Scientist: What surface does this nanobody cover on its target, a bacterial DUF1971 domain-containing protein?

The target sequence is: MTQDLVGCSLPDGLIATGSSPVFERGTLPAALQQEHSLAEGFWAVLHVLAGSVRFEDLQTGEIRRISAPGRQVICPLAPHRLIADGQFRCRIDFFKSPISEPG

The starting nanobody is: EVQLVESGGRLVRTGGSLRLSCAASGLFSRFDVLSWFRQAPGKEREVVADILSRLGIMWHADFVKGRFTISRDNAKNTVYLQMNSLKPEDTAVYYCARRTFLGGEVYDHWGQGTQVTVSS

Folding the sequences together gives this model.
């Protein structure tokens, strides 16, 4: 089941599973700049704390610039990548559904 | 100590499906990546798919997109590779391997491998 990121929202009741370090242009992992997705039952929120970063929805080809203070919810099964073509500071918070997998 | 044990490899016909399992034991941090690799005879080992196992982020190689899917079962600490629409070119030993997402591309644990053979 594939979801477009436009209109994607964070459900109530998710369990927080952790946060990334704050990333900058020089420290943003290359893997996040390649196509990736979240497994079913997993969400993330990209927080742009300073500057801006572009977010590409690879299902639709749409690209959004997320400027500080800004956020982008990332839903399960939605292929995407970050495009780091300016200066920024960002952090990613991760979540899971309490009923998608026991654990 | 992290230990990785692959299973599920067997002989299948072209167009068939197969699910591989990687049973992982030991301590897993939220930034541990489990990867499926494959190595065909006479070829270099190549990455097939990755999962950041506790956070749920997945990557798939272009040559398997639409056909192979990585997934996990948190209750059993097991990572799967679902392989559909199999081709003879998919014949290889499949390995699972572990690395730290923020520590570069250094794989520090490998399973023994499981043989997948796809007949025409």
């Amino acid at each position: 089941m594939t979801q477009d990121l436009v209109g994607c929202s964070l459900p109530d009741g998710l369990i927080a599973t952790g946060s990334s370090p704050v990333f900058e242009r020089g420290t943003l992992p290359a893997a996040l700049q390649q196509e990736h997705s979240l497994a079913e039952g997993f969400w993330a929120v990209l927080h742009v704390l300073a500057g801006s970063v572009r977010f590409e929805d690879l299902q639709t080809g749409e690209i959004r610039r997320i400027s500080a203070p800004g956020r982008q919810v990332i839903c399960p099964l939605a292929p995407h990548r970050l495009i780091a073509d300016g200066q920024f500071r960002c952090r990613i918070d991760f979540f899971k559904s309490p009923i998608s997998e026991p654990g | 100590e992290v230990q990785l044990v692959e299973s599920g490899g067997r002989l299948v016909r072209t167009g068939g499906s197969l699910r591989l399992s990687c049973a992982a034991s030991g301590l897993f941090s939220r930034f541990d990546v489990l990867s499926w690799f494959r190595q065909a005879p006479g070829k270099e080992r190549e990455v097939v798919a990755d999962i950041l196992s506790r956070l749920g982020i997945m990557w798939h190689a272009d040559f398997v997109k639409g056909r192979f899917t990585i997934s996990r079962d948190n209750a059993k600490n097991t990572v799967y590779l679902q392989m559909n629409s199999l081709k003879p070119e998919d014949t290889a030993v499949y390995y699972c391997a572990r690395r730290t997402f923020l520590g570069g591309e250094v794989y520090d644990h490998w399973g023994q491998g499981t043989q997948v053979t796809v007949s025409s």

Colleague: It covers a patch of strands, loops and a short helical stretch, with several aromatic side chains. The binder's CDR2 loop pairs with the backbone of target S37 and A39, while CDR3 lies against target P21, F23 and the helix. Numbering is sequential along each chain. Every structure and binding effect we discuss is computed, not measured.

Scientist: What does G to A at position 56, in CDR2, do to the starting design?

Colleague: It is predicted to impair binding severely. Binder G56 forms a backbone hydrogen bond with target A39, and with alanine the nanobody cannot be placed reliably. Perhaps that bond needs a backbone shape or a close approach that glycine allows.

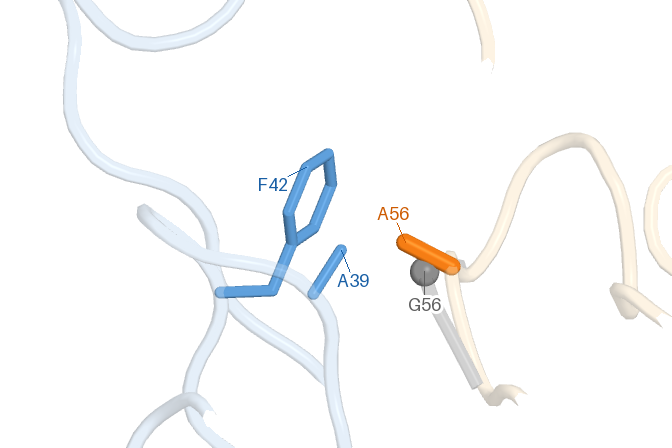
G to A at position 56 beside target A39 and F42, with the old side chain gray, the new one orange and target residues blue. In every panel, a dashed line is a polar contact in that particular model; a bond that most other predictions lack is treated as absent in the text.

Scientist: And M to L at position 58, in the same loop?

Colleague: Predicted affinity decreases sharply. Binder M58 pairs its backbone with target S37 and rests against target A39. The leucine design has no dependable modelled arrangement, so there are no new contacts to explain the drop.

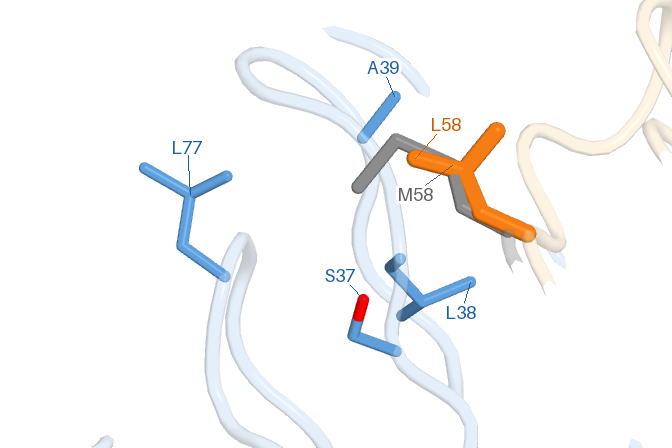
M to L at position 58, with target S37, L38, A39 and L77.

Scientist: What about G to I at position 56?

Colleague: This design is predicted to bind far more weakly. As with alanine, its position on the target becomes uncertain. The backbone bond to target A39 may leave little room for a side chain, small or large.

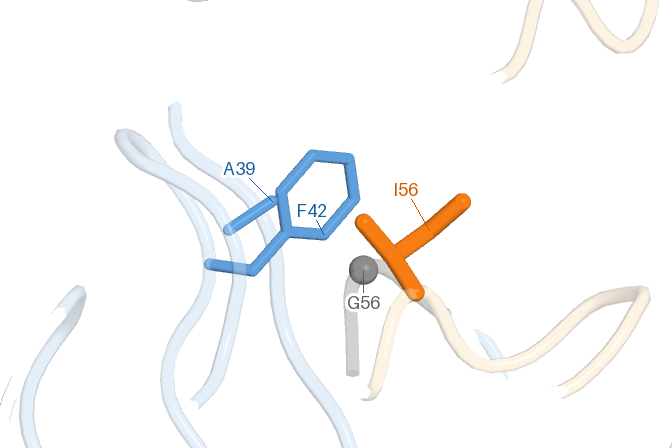
G to I at position 56, near target A39 and F42.

Scientist: In CDR1, how does F to G at position 31 fare?

Colleague: Predicted affinity is about the same, so the start remains the parent. The phenylalanine only grazes target S19, S20 and P21, and glycine makes no lasting contact. The ring seems to contribute little here.

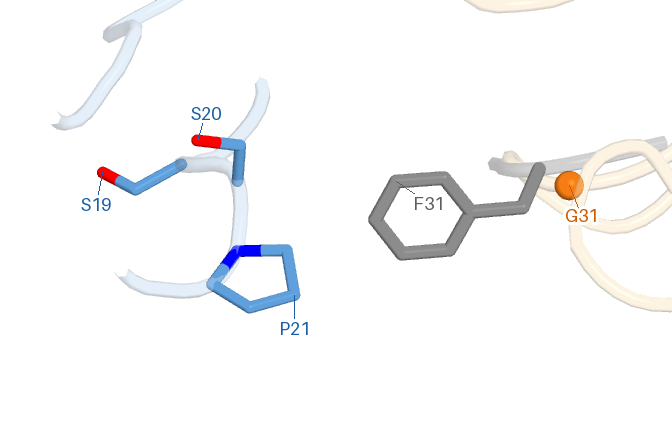
F to G at position 31, with target S19, S20 and P21.

Scientist: What follows from L to V at position 52, in CDR2?

Colleague: The modelled interface improves, and this design becomes the parent. Neither residue has a steady contact with the target, and binder F101 loses its packing against target A31, so the contacts don't explain the gain. Valine favors an extended backbone and might help shape the loop.

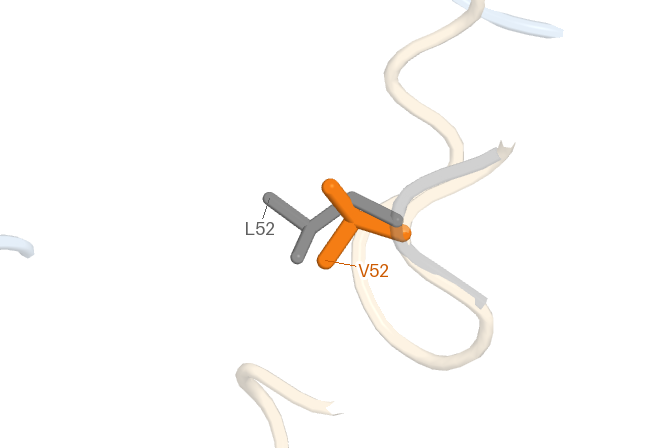
L to V at position 52, with no target residue near enough to draw.

Scientist: Next door, what about I to W at position 51?

Colleague: That is expected to hurt. Isoleucine just brushes target A39, whereas tryptophan packs against target A39 and F42. Binder F31 gains contact with target S20, but binder L55 loses target T17. The bulky ring may shift its neighbors at a cost that outweighs the added packing.

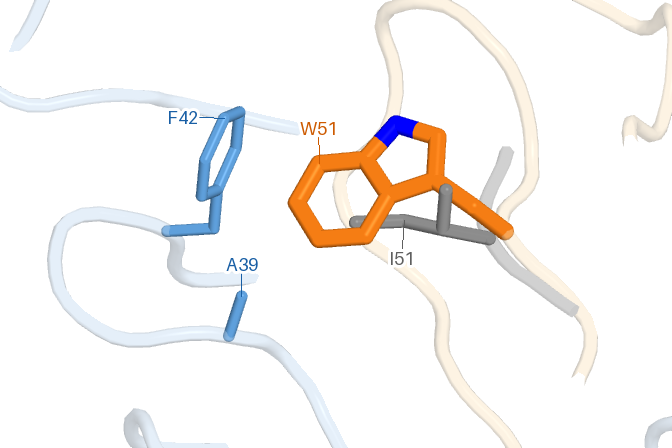
I to W at position 51, beside target A39 and F42.

Scientist: And S to I at position 53, also in CDR2?

Colleague: It is predicted to improve binding, and it joins V52 in the parent. Serine has no persistent contact, while isoleucine lightly touches target F42. Binder F101 regains target A31, and binder L55 loses target T17. A nonpolar side chain may suit that aromatic neighbor better, though the contact is slight.

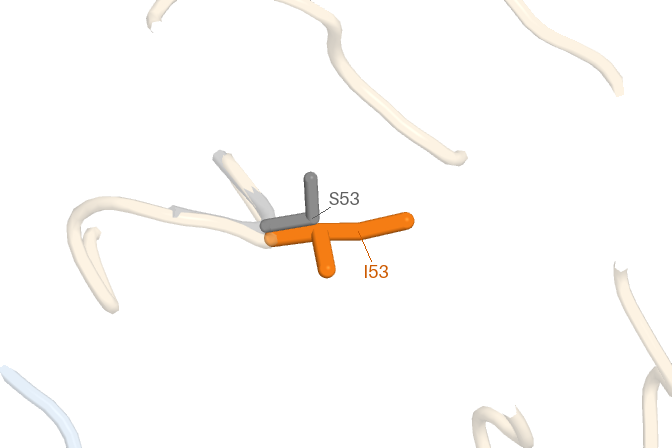
S to I at position 53, with no target residue close enough to show.

Scientist: How does L to G at position 55, in CDR2, compare with that parent?

Colleague: The modelled interface deteriorates greatly. Leucine packs against target F94, while glycine merely skims target L38, F42 and F94. New contacts from binder F31 to target S20 and binder I57 to target L38 apparently cannot replace the lost hydrophobic cover.

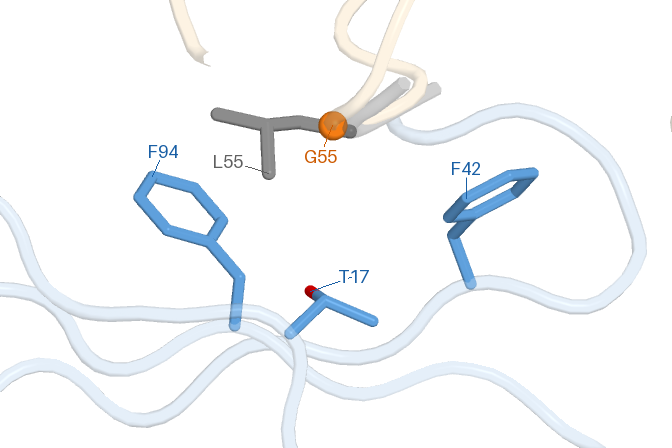
L to G at position 55, with target T17, F42 and F94.

Scientist: What about its neighbor, R to L at position 54?

Colleague: Predicted binding hardly changes, and the parent keeps arginine. Both side chains graze target F42, and leucine also brushes target T17. With such marginal contact, the charge seems to matter little.

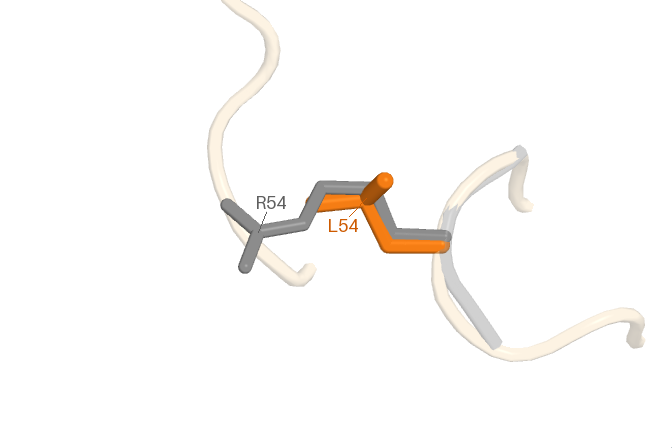
R to L at position 54, with no target residue drawn.

Scientist: In CDR3, what does F to L at position 101 do?

Colleague: Predicted affinity increases, and the mutation is carried forward with V52 and I53. Phenylalanine lies against target P29, A31 and L32. Leucine keeps only P29, while binder F31 gains target S20. A smaller side chain may let the nanobody settle better, though the contacts alone don't establish that.

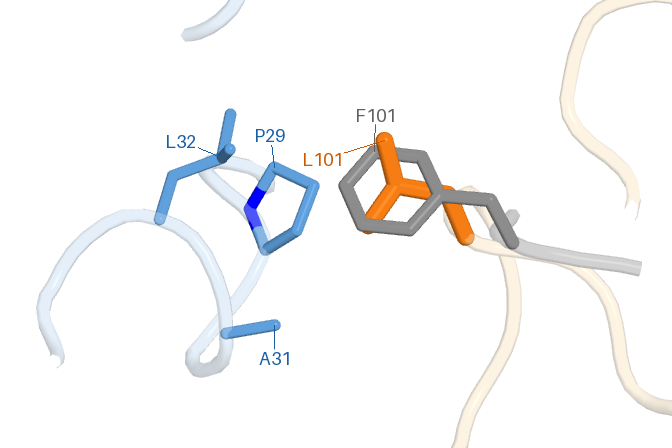
F to L at position 101, with target P29, A31 and L32.

Scientist: And R to T at position 30, in CDR1?

Colleague: It is expected neither to help nor to hurt, so the parent stands. Arginine hydrogen-bonds to the backbone of target T17 and rests on target G18, while threonine only brushes both. Binder L55 picks up target T17, and binder L101 loses target P29. The hydrogen bond appears dispensable.

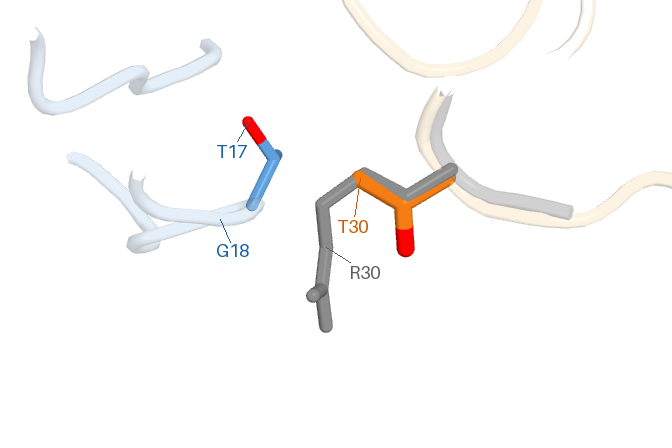
R to T at position 30, beside target T17 and G18.

Scientist: What happens with L to P at position 55?

Colleague: The design is predicted to bind much more weakly. Leucine covers target F94, but with proline no trustworthy complex emerges. Proline removes leucine's reach and restricts the backbone, and either could disturb CDR2.

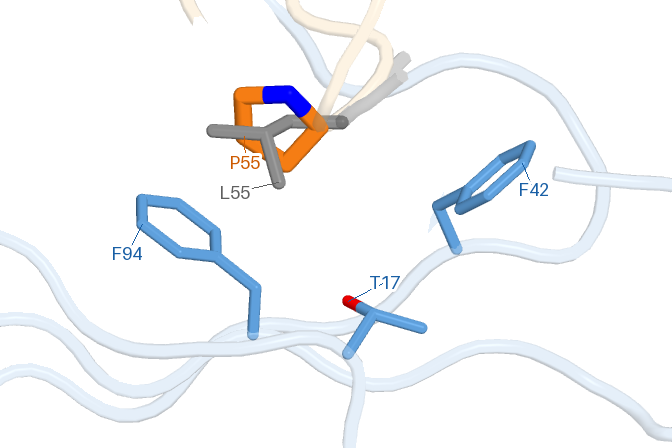
L to P at position 55, near target T17, F42 and F94.

Scientist: How about R to N at position 30?

Colleague: Predicted affinity stays about level, and the mutation is not kept. Asparagine retains the hydrogen bond to target T17 but not the packing against target G18, and binder F31 gains target F94. Together with threonine, this suggests a tolerant position.

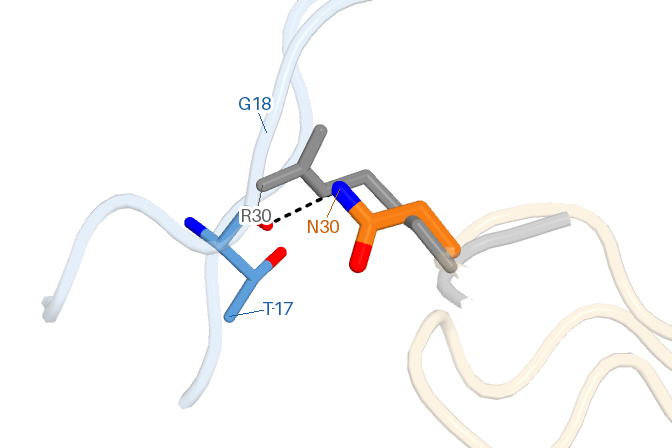
R to N at position 30, with target T17 and G18.

Scientist: What does M to L at position 58 do in the current parent?

Colleague: This time predicted binding is essentially unchanged, and methionine stays. Leucine preserves both the backbone bond to target S37 and the packing against target A39. Its earlier large penalty therefore seems to depend on context, and the mutations kept since may make the interface more forgiving.

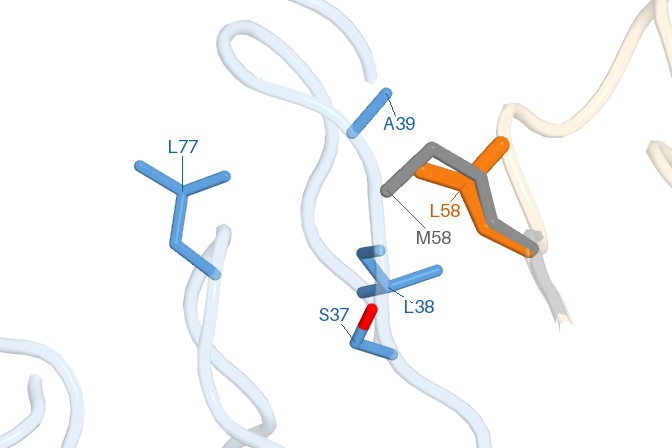
M to L at position 58, beside target S37, L38, A39 and L77.

Scientist: And W to Y at position 59, in CDR2?

Colleague: That is predicted to impair binding. Tryptophan hydrogen-bonds to the backbone of target A31 and packs against target A31 and H36. Tyrosine trades all of this for contact with target Q34. It too is aromatic and can donate a hydrogen bond, but its geometry probably fits less well.

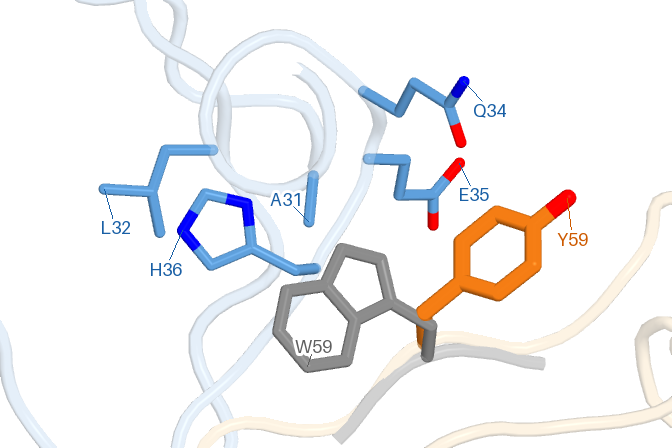
W to Y at position 59, with target A31, L32, Q34, E35 and H36.

Scientist: What about M to N at position 58?

Colleague: The modelled interface deteriorates. Asparagine keeps the backbone pairing with target S37 and adds a hydrogen bond to that residue, but loses the packing against target A39. The nonpolar contact, which methionine and leucine both supply in this parent, may be worth more than a bond that competes with water.

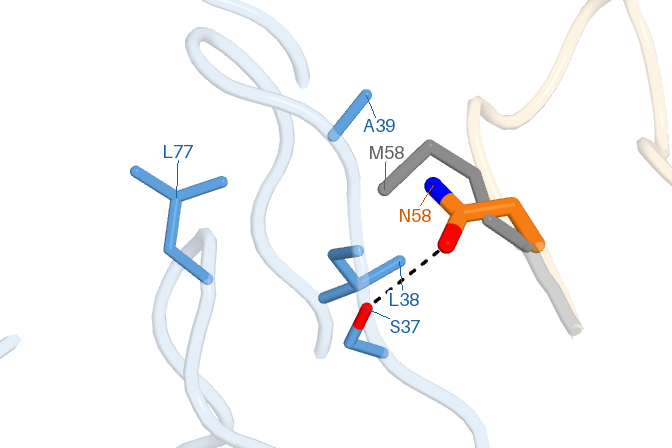
M to N at position 58, near target S37, L38, A39 and L77.

Scientist: How does L to A at position 55 fare?

Colleague: Predicted affinity decreases. Alanine still meets target F94, but presumably covers less of the ring than leucine does. Elsewhere, binder F31 gains target P21 and F94, while binder R30 loses target G18.

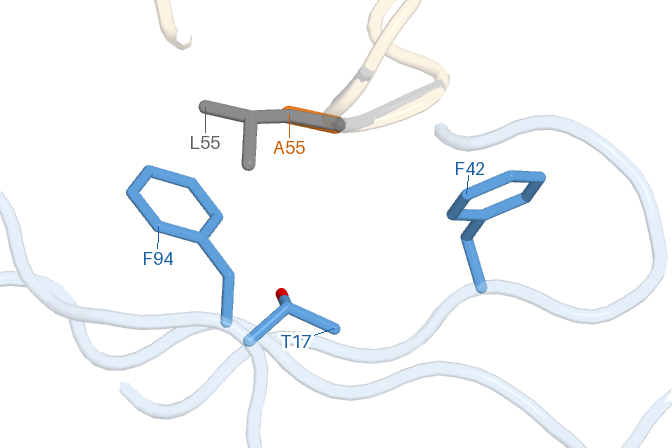
L to A at position 55, with target T17, F42 and F94.

Scientist: And L to N at position 55?

Colleague: It is expected to hurt badly. Asparagine also lies against target F94, and binder F31, I57 and M58 gain packing with target F94, L32 and S37, respectively. Asparagine is near leucine in size, so the likely cost is putting a polar amide against a hydrophobic ring.

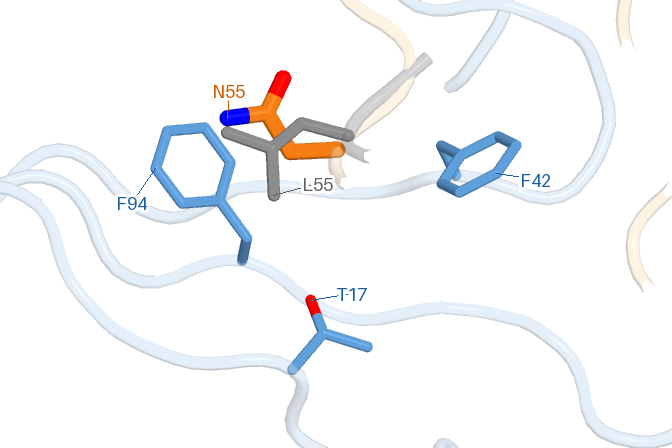
L to N at position 55, beside target T17, F42 and F94.

Scientist: What does L to Y at position 102, in CDR3, do?

Colleague: That design is predicted to bind more weakly. Tyrosine keeps leucine's contacts with target P21 and F23 and reaches target P29 too. However, binder L101 loses that same proline, and binder F31 loses target S20. The larger ring may crowd its neighbor out.

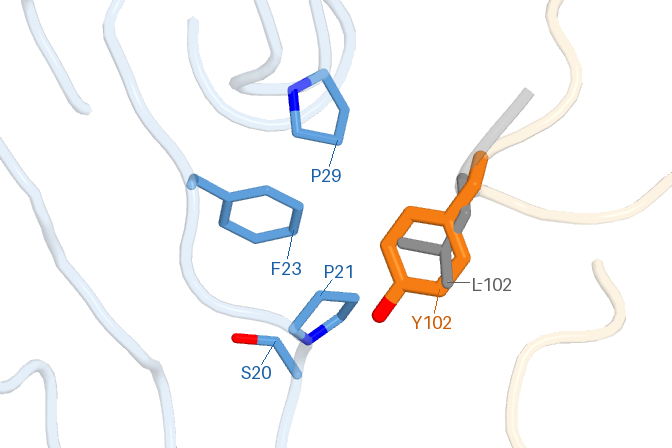
L to Y at position 102, with target S20, P21, F23 and P29.

Scientist: Which design comes out best overall?

Colleague: The one combining L to V at position 52, S to I at position 53 and F to L at position 101. It is predicted to bind far more tightly than the start, and its interface is modelled with confidence.

Its sequence is: EVQLVESGGRLVRTGGSLRLSCAASGLFSRFDVLSWFRQAPGKEREVVADIVIRLGIMWHADFVKGRFTISRDNAKNTVYLQMNSLKPEDTAVYYCARRTLLGGEVYDHWGQGTQVTVSS

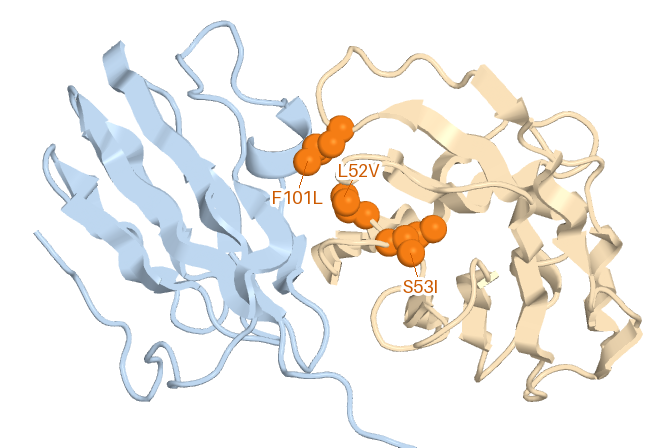
The final complex, with the target pale blue, the binder pale orange and the side chains that differ from the start as orange spheres.

Scientist: So what does this target want from a binder?

Colleague: The predictions favor an interface centered on CDR2. That means glycine at binder position 56 for backbone pairing with target A39, leucine at 55 over target F94, and tryptophan at 59 against target A31 and H36. Binder position 58 pairs with target S37 and prefers a nonpolar side chain, with methionine safer than leucine. Binder I57 packs against target H36, L38 and F94, and framework K65 forms a salt bridge with target E35, which also lies near the like charge of binder D62. No design tests those three binder positions.

Around that core, the predictions favor valine at binder position 52, isoleucine at 53, and leucines at 101 and 102 facing target P29, P21 and F23. Binder positions 30, 31 and 54 tolerate the replacements tried. The models argue against adding a side chain at 56, using small, polar or proline residues at 55, and placing bulky aromatics at 51, 101 or 102. Extra contacts alone are a poor guide to predicted affinity on this surface.